Engineer: The target is the phage PhiH1 repressor protein from Halobacteria, possibly just one domain: MSDRPNPEDMYREVDWMKPSDYPLLQELDKYDGWHTPKNLSLNLPNTRNWLGQRCRKLEEHDLVERHEGEPGYRITDRGRAFLAGELDPADLQESDDTDDDETDA

The starting nanobody is: EVQLVESGGGLVQPGGSLRLSCAASGGNSNLSNSGWFRQAPGKEREFVAAIDTGRGTTAYADSVKGRFTISADNSKNTAYLQMNSLKPEDTAVYYCAKGVGKVIFDWGQGTLVTVSS

How does it sit?

Analyst: Numbering sequentially, CDR3 makes most contacts. Binder V100, V103 and F105 gather around target F82, while K102 and I104 form backbone hydrogen bonds with target R12. Binder F37, F47, A50 and A59 pack against target Y11. Every structure and binding outcome here is an in silico prediction from a model, not a measurement.

Engineer: What about swapping N28D and I104T together? N28 in CDR1 grazes target Y22 and Q26, and I104 packs against target R12.

Analyst: This variant underperforms badly in silico, with no reliable pose. Threonine may sacrifice nonpolar packing, or aspartate may bring an unwelcome charge, but the pair cannot be separated.

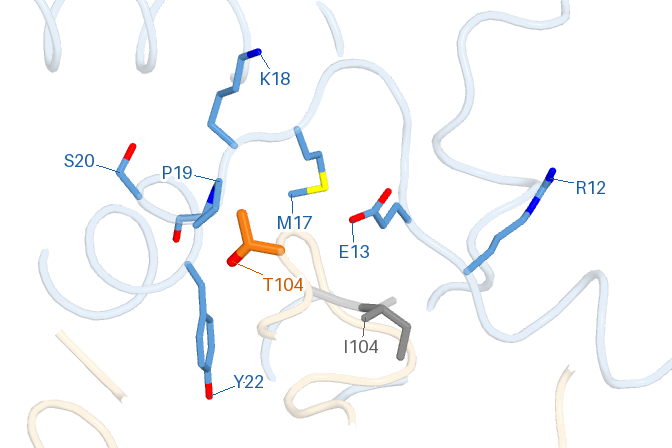
I104T overlaid on the earlier pose near target R12 and E13, with the old side chain gray, the new orange and target residues blue. Only one of the repeated predictions is pictured each time, with dashes for its possible hydrogen bonds; only those that persist from model to model count as bonds in the text.

Engineer: And F105Y? That CDR3 ring lies against target M17, K18, P19, Y22 and F82.

Analyst: Predicted binding is about level. Tyrosine keeps target M17, P19 and Y22, binder D106 gains P19, and binder K102 loses its salt bridge to target D88. The hydroxyl seems to offer no net benefit, so the starting design remains the parent.

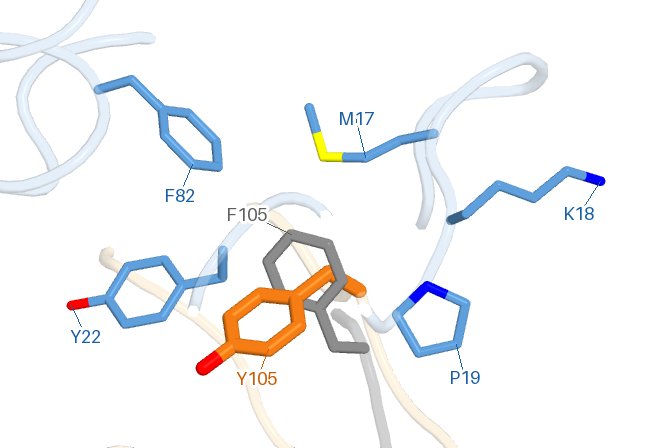
F105Y beside target M17, P19, Y22 and F82.

Engineer: K102I? Besides that salt bridge and its backbone bond, the lysine packs against target M10, Y11 and P89.

Analyst: The swap is predicted to weaken binding sharply, leaving no dependable placement. Isoleucine branches right beside the backbone, which may disturb the pairing with target R12.

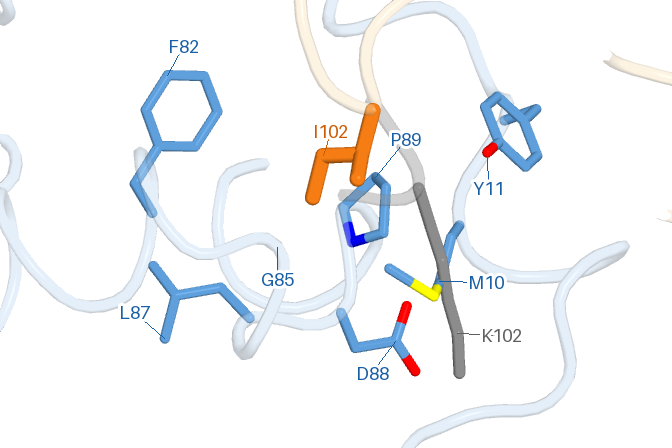
K102I among target M10, Y11, D88 and P89.

Engineer: Suppose those same two positions, with their starting contacts, become K102Y and F105L.

Analyst: That variant outperforms in silico and becomes the parent. Y102 keeps the lysine's packing and backbone bond without the salt bridge, and L105 touches target M17 and Y22. The charge pair looks dispensable, though neither swap can take sole credit.

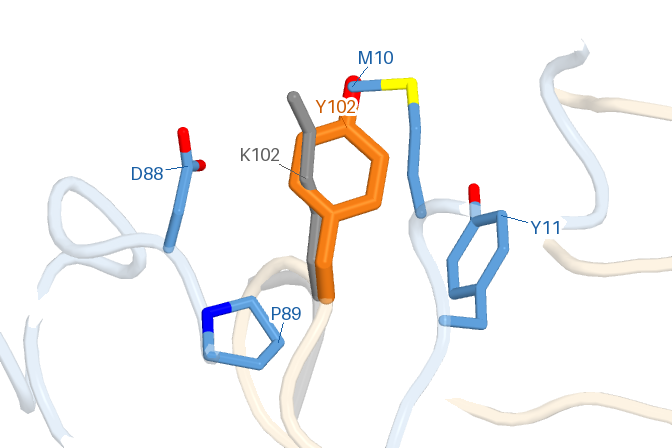
K102Y with target M10, Y11, D88 and P89.

Engineer: V100M? This CDR3 valine nestles against target Y22, F82 and L83.

Analyst: Modelled binding weakens greatly, and the pose becomes uncertain. Methionine is also hydrophobic, so its extra length is the likelier problem in a snug site.

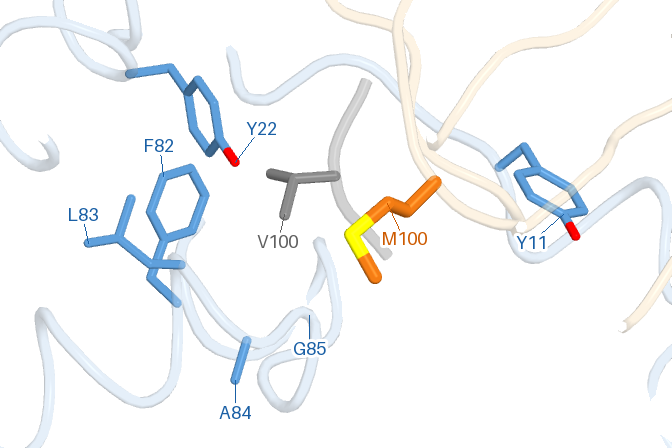
V100M overlaid on the parent's pose near target Y22, F82 and L83.

Engineer: What of I104Y? The isoleucine now lies along target Y11, R12 and E13, still bonded to the R12 backbone.

Analyst: It falls far below the parent in silico, without a credible pose. A bulky ring may not fit where the two backbones run so close.

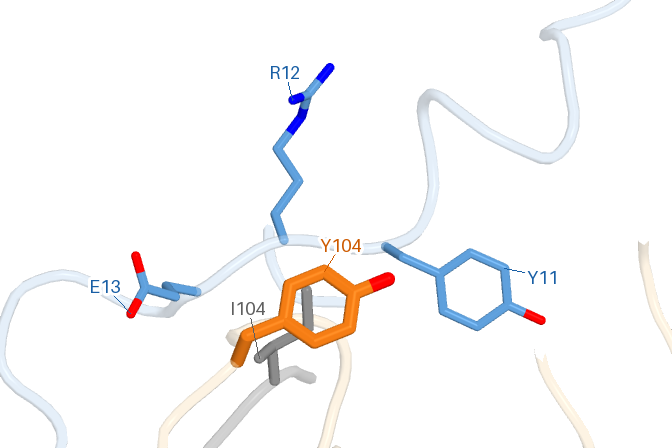
I104Y overlaid on the parent's pose beside target Y11, R12 and E13.

Engineer: R55H, in CDR2? The arginine only brushes target G85 in this parent.

Analyst: The prediction hardly moves. Histidine skims target A84, and binder D62 gains a backbone hydrogen bond to target E8. Position 55 seems peripheral, and the parent stays.

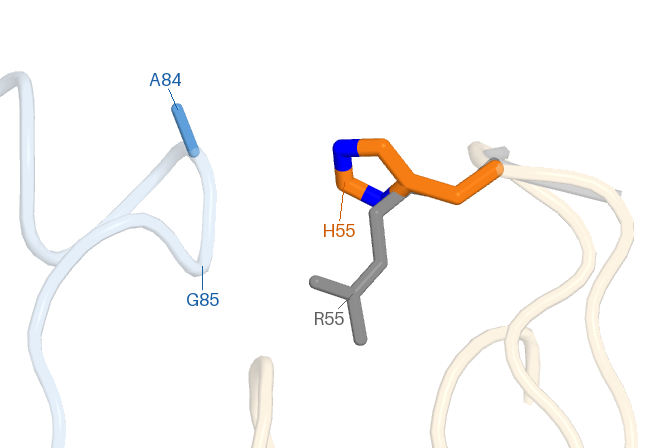
R55H near target A84 and G85.

Engineer: How does L105E fare? The leucine rests on target M17 and Y22.

Analyst: It is predicted to weaken binding severely, and no convincing complex emerges. Putting a carboxylate against that largely nonpolar patch probably costs hydration with little in return.

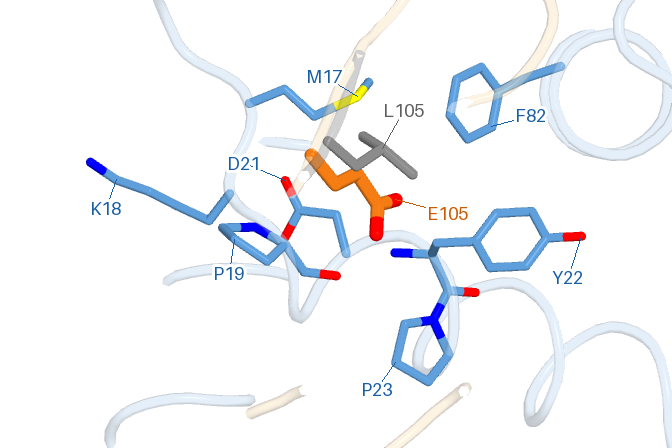
L105E overlaid on the parent's pose near target M17, Y22 and F82.

Engineer: Y102M? The tyrosine covers target M10, Y11 and P89 and bonds to the R12 backbone.

Analyst: The two perform about equally in silico, so tyrosine stays. Methionine preserves those contacts, although binder N28 loses a hydrogen bond to target Q26. An aromatic ring appears unnecessary at 102.

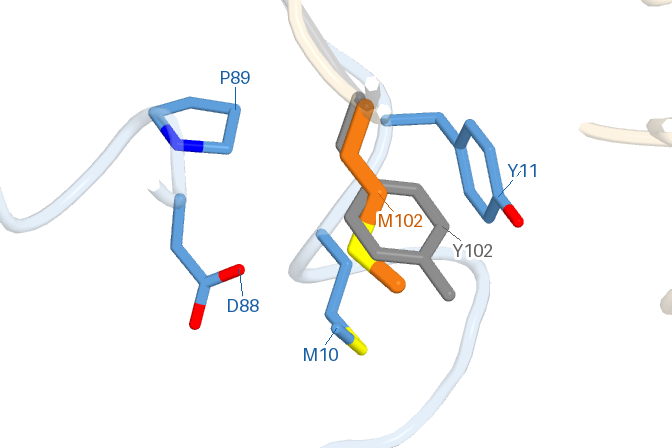
Y102M against target M10, Y11 and P89.

Engineer: And L105I, reshaping the side chain that meets target M17 and Y22?

Analyst: This swap is predicted to strengthen binding and is carried forward. I105 packs against target Y22, giving up M17, and binder K98 now reaches Y22 too. The altered branching may seat the loop better, though the contacts alone don't settle why.

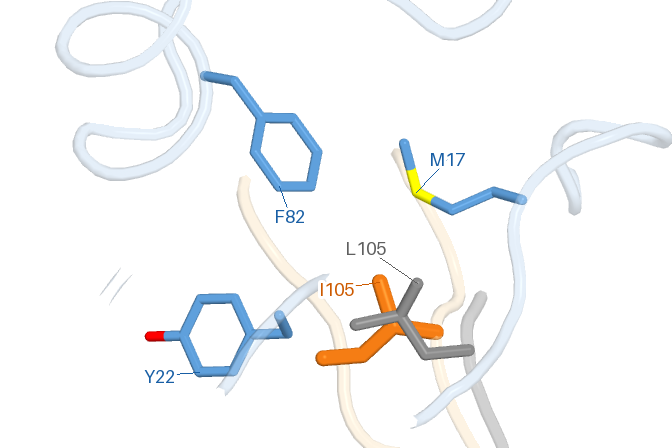
L105I beside target M17, Y22 and F82.

Engineer: Take A50T with A59I, both in CDR2. A50 packs against target Y11, while A59 just grazes P7 and Y11.

Analyst: Computed binding stays much the same, and neither swap is kept. T50 adds a hydrogen bond to target Y11, and I59 packs against P7. The new bond may merely replace one with water.

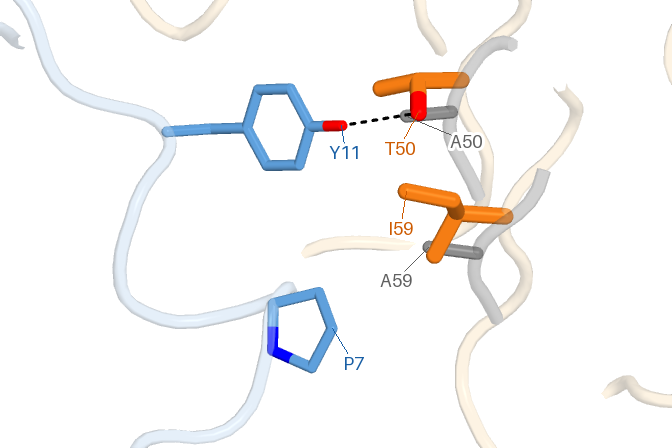
A50T and A59I with target P7 and Y11.

Engineer: G99L? This CDR3 glycine has no consistent target contact.

Analyst: The variant outperforms the parent in silico and replaces it. L99 packs against target Y11, plausibly filling empty space beside the ring. Replacing glycine may also steady the loop.

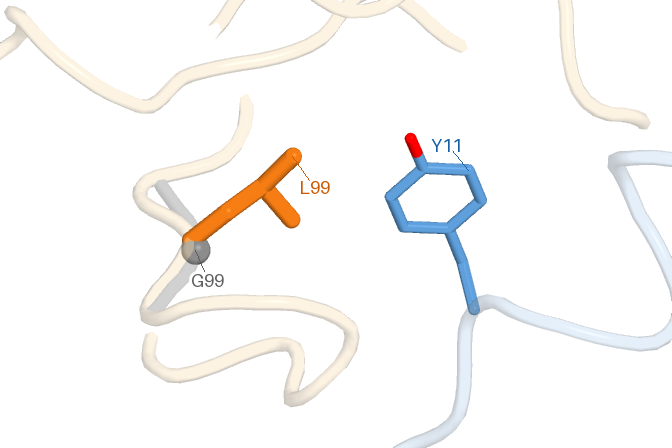
G99L next to target Y11.

Engineer: What if Y102K restores the lysine? Tyrosine still touches target M10, Y11 and P89 and pairs with R12.

Analyst: Predicted binding is essentially unchanged, and tyrosine is retained. Lysine makes the same contacts without regaining the salt bridge. That hints that F105L drove the earlier paired gain, although the background has since changed.

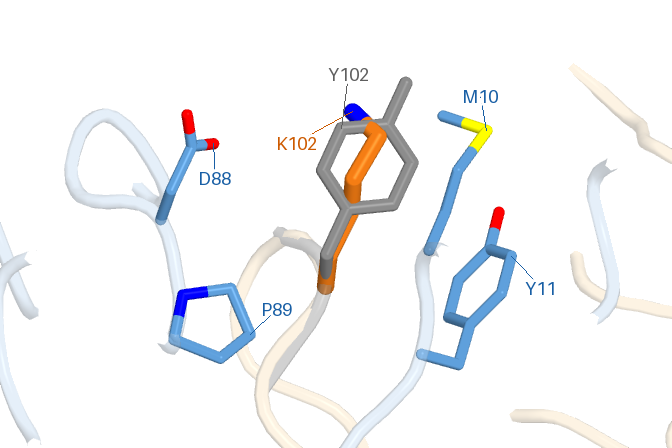
Y102K among target M10, Y11, D88 and P89.

Engineer: R55D? Here the arginine hydrogen-bonds to the backbone of target G85.

Analyst: It roughly matches the parent in silico, which stands. Aspartate makes no lasting contact, so neither that bond nor the positive charge seems to matter much.

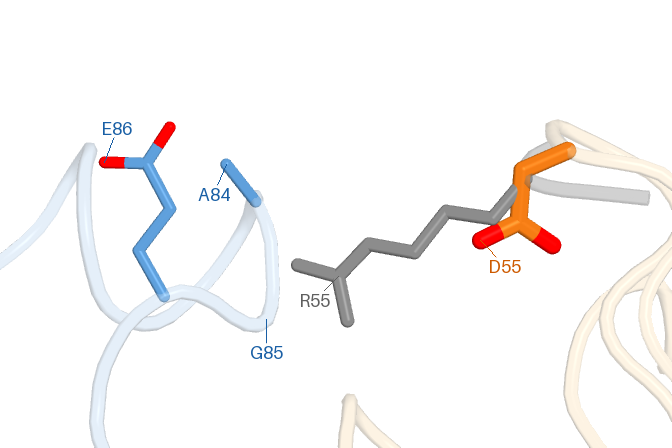
R55D near target A84, G85 and E86.

Engineer: V103W? This CDR3 valine sits among target V14, F82 and P89.

Analyst: Expected binding drops steeply. Tryptophan keeps those neighbors and adds target E13 and L92, but binder V100 loses target F82. The large ring probably pushes the loop out of its close fit.

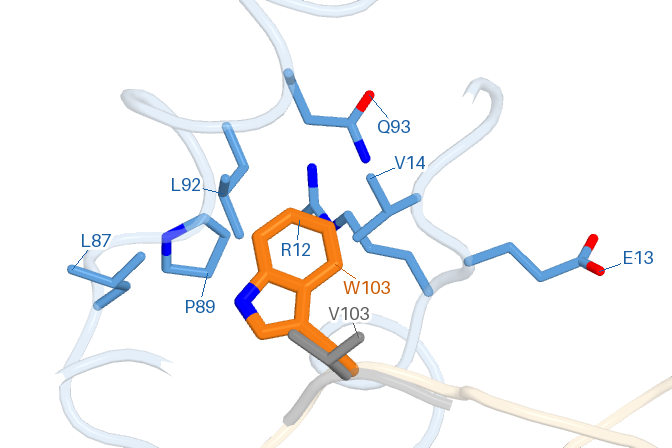
V103W with target E13, V14, P89 and L92.

Engineer: D106N, where the end of CDR3 leans on target P19?

Analyst: There is no appreciable predicted change, so aspartate remains. Asparagine touches the same proline, suggesting that this contact doesn't depend on charge.

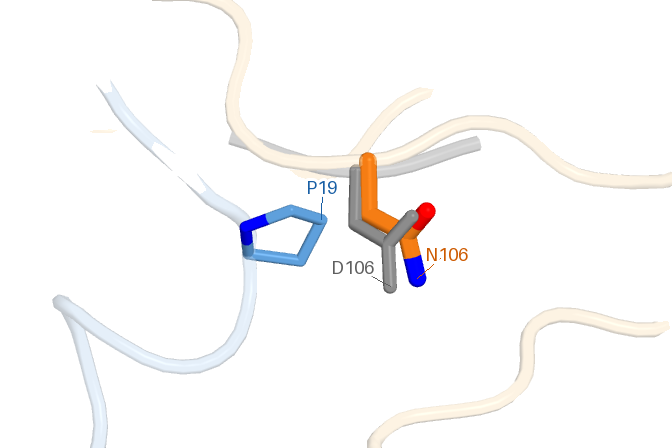
D106N beside target P19.

Engineer: And L99W, at the leucine packed against target Y11?

Analyst: It underperforms heavily in silico and is dropped. Tryptophan still meets target Y11, but binder K98 loses target Y22. The space apparently accommodates leucine, whereas an indole may displace the neighboring loop.

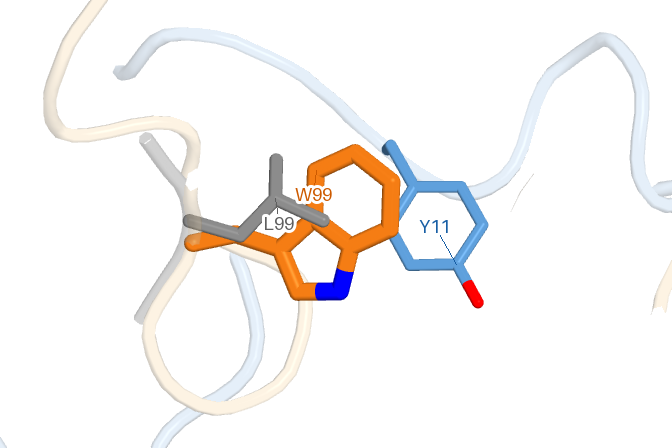
L99W against target Y11.

Engineer: Which design comes out best overall?

Analyst: The one carrying G99L, K102Y and F105I, which far outperforms the start in silico and has a confidently modelled interface: EVQLVESGGGLVQPGGSLRLSCAASGGNSNLSNSGWFRQAPGKEREFVAAIDTGRGTTAYADSVKGRFTISADNSKNTAYLQMNSLKPEDTAVYYCAKLVGYVIIDWGQGTLVTVSS

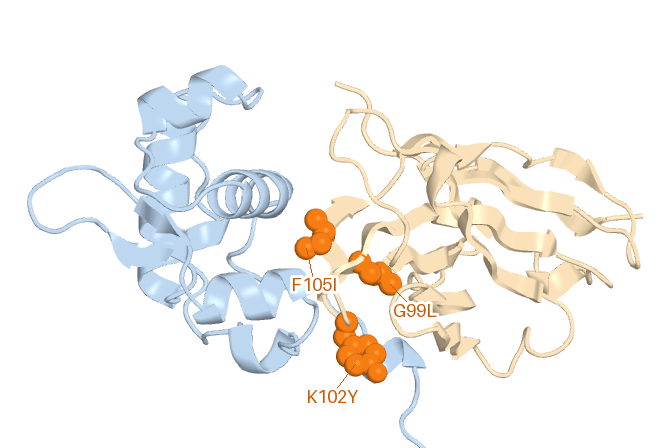
The final complex, with the target pale blue, the binder pale orange and side chains differing from the start as orange spheres.

Engineer: So what does this target want from a binder?

Analyst: The predictions favor a closely fitted, mostly hydrophobic CDR3, with binder positions 102 and 104 paired to the backbone of target R12. Target Y11 is best covered by a medium aliphatic residue, leucine at 99, alongside binder F37, F47 and A50. Around target Y22 and F82, the preference is for compact branched side chains: valine at 100 and 103, and isoleucine at 105. Isoleucine also suits 104.

Position 102 accepts tyrosine, methionine or lysine, none of which branches beside the backbone, while charge at 55 and 106 appears to matter little. The predictions argue against isoleucine at 102, glutamate at 105, and extra bulk such as methionine at 100, tyrosine at 104 or tryptophan at 99 or 103, even when it reaches more of the target.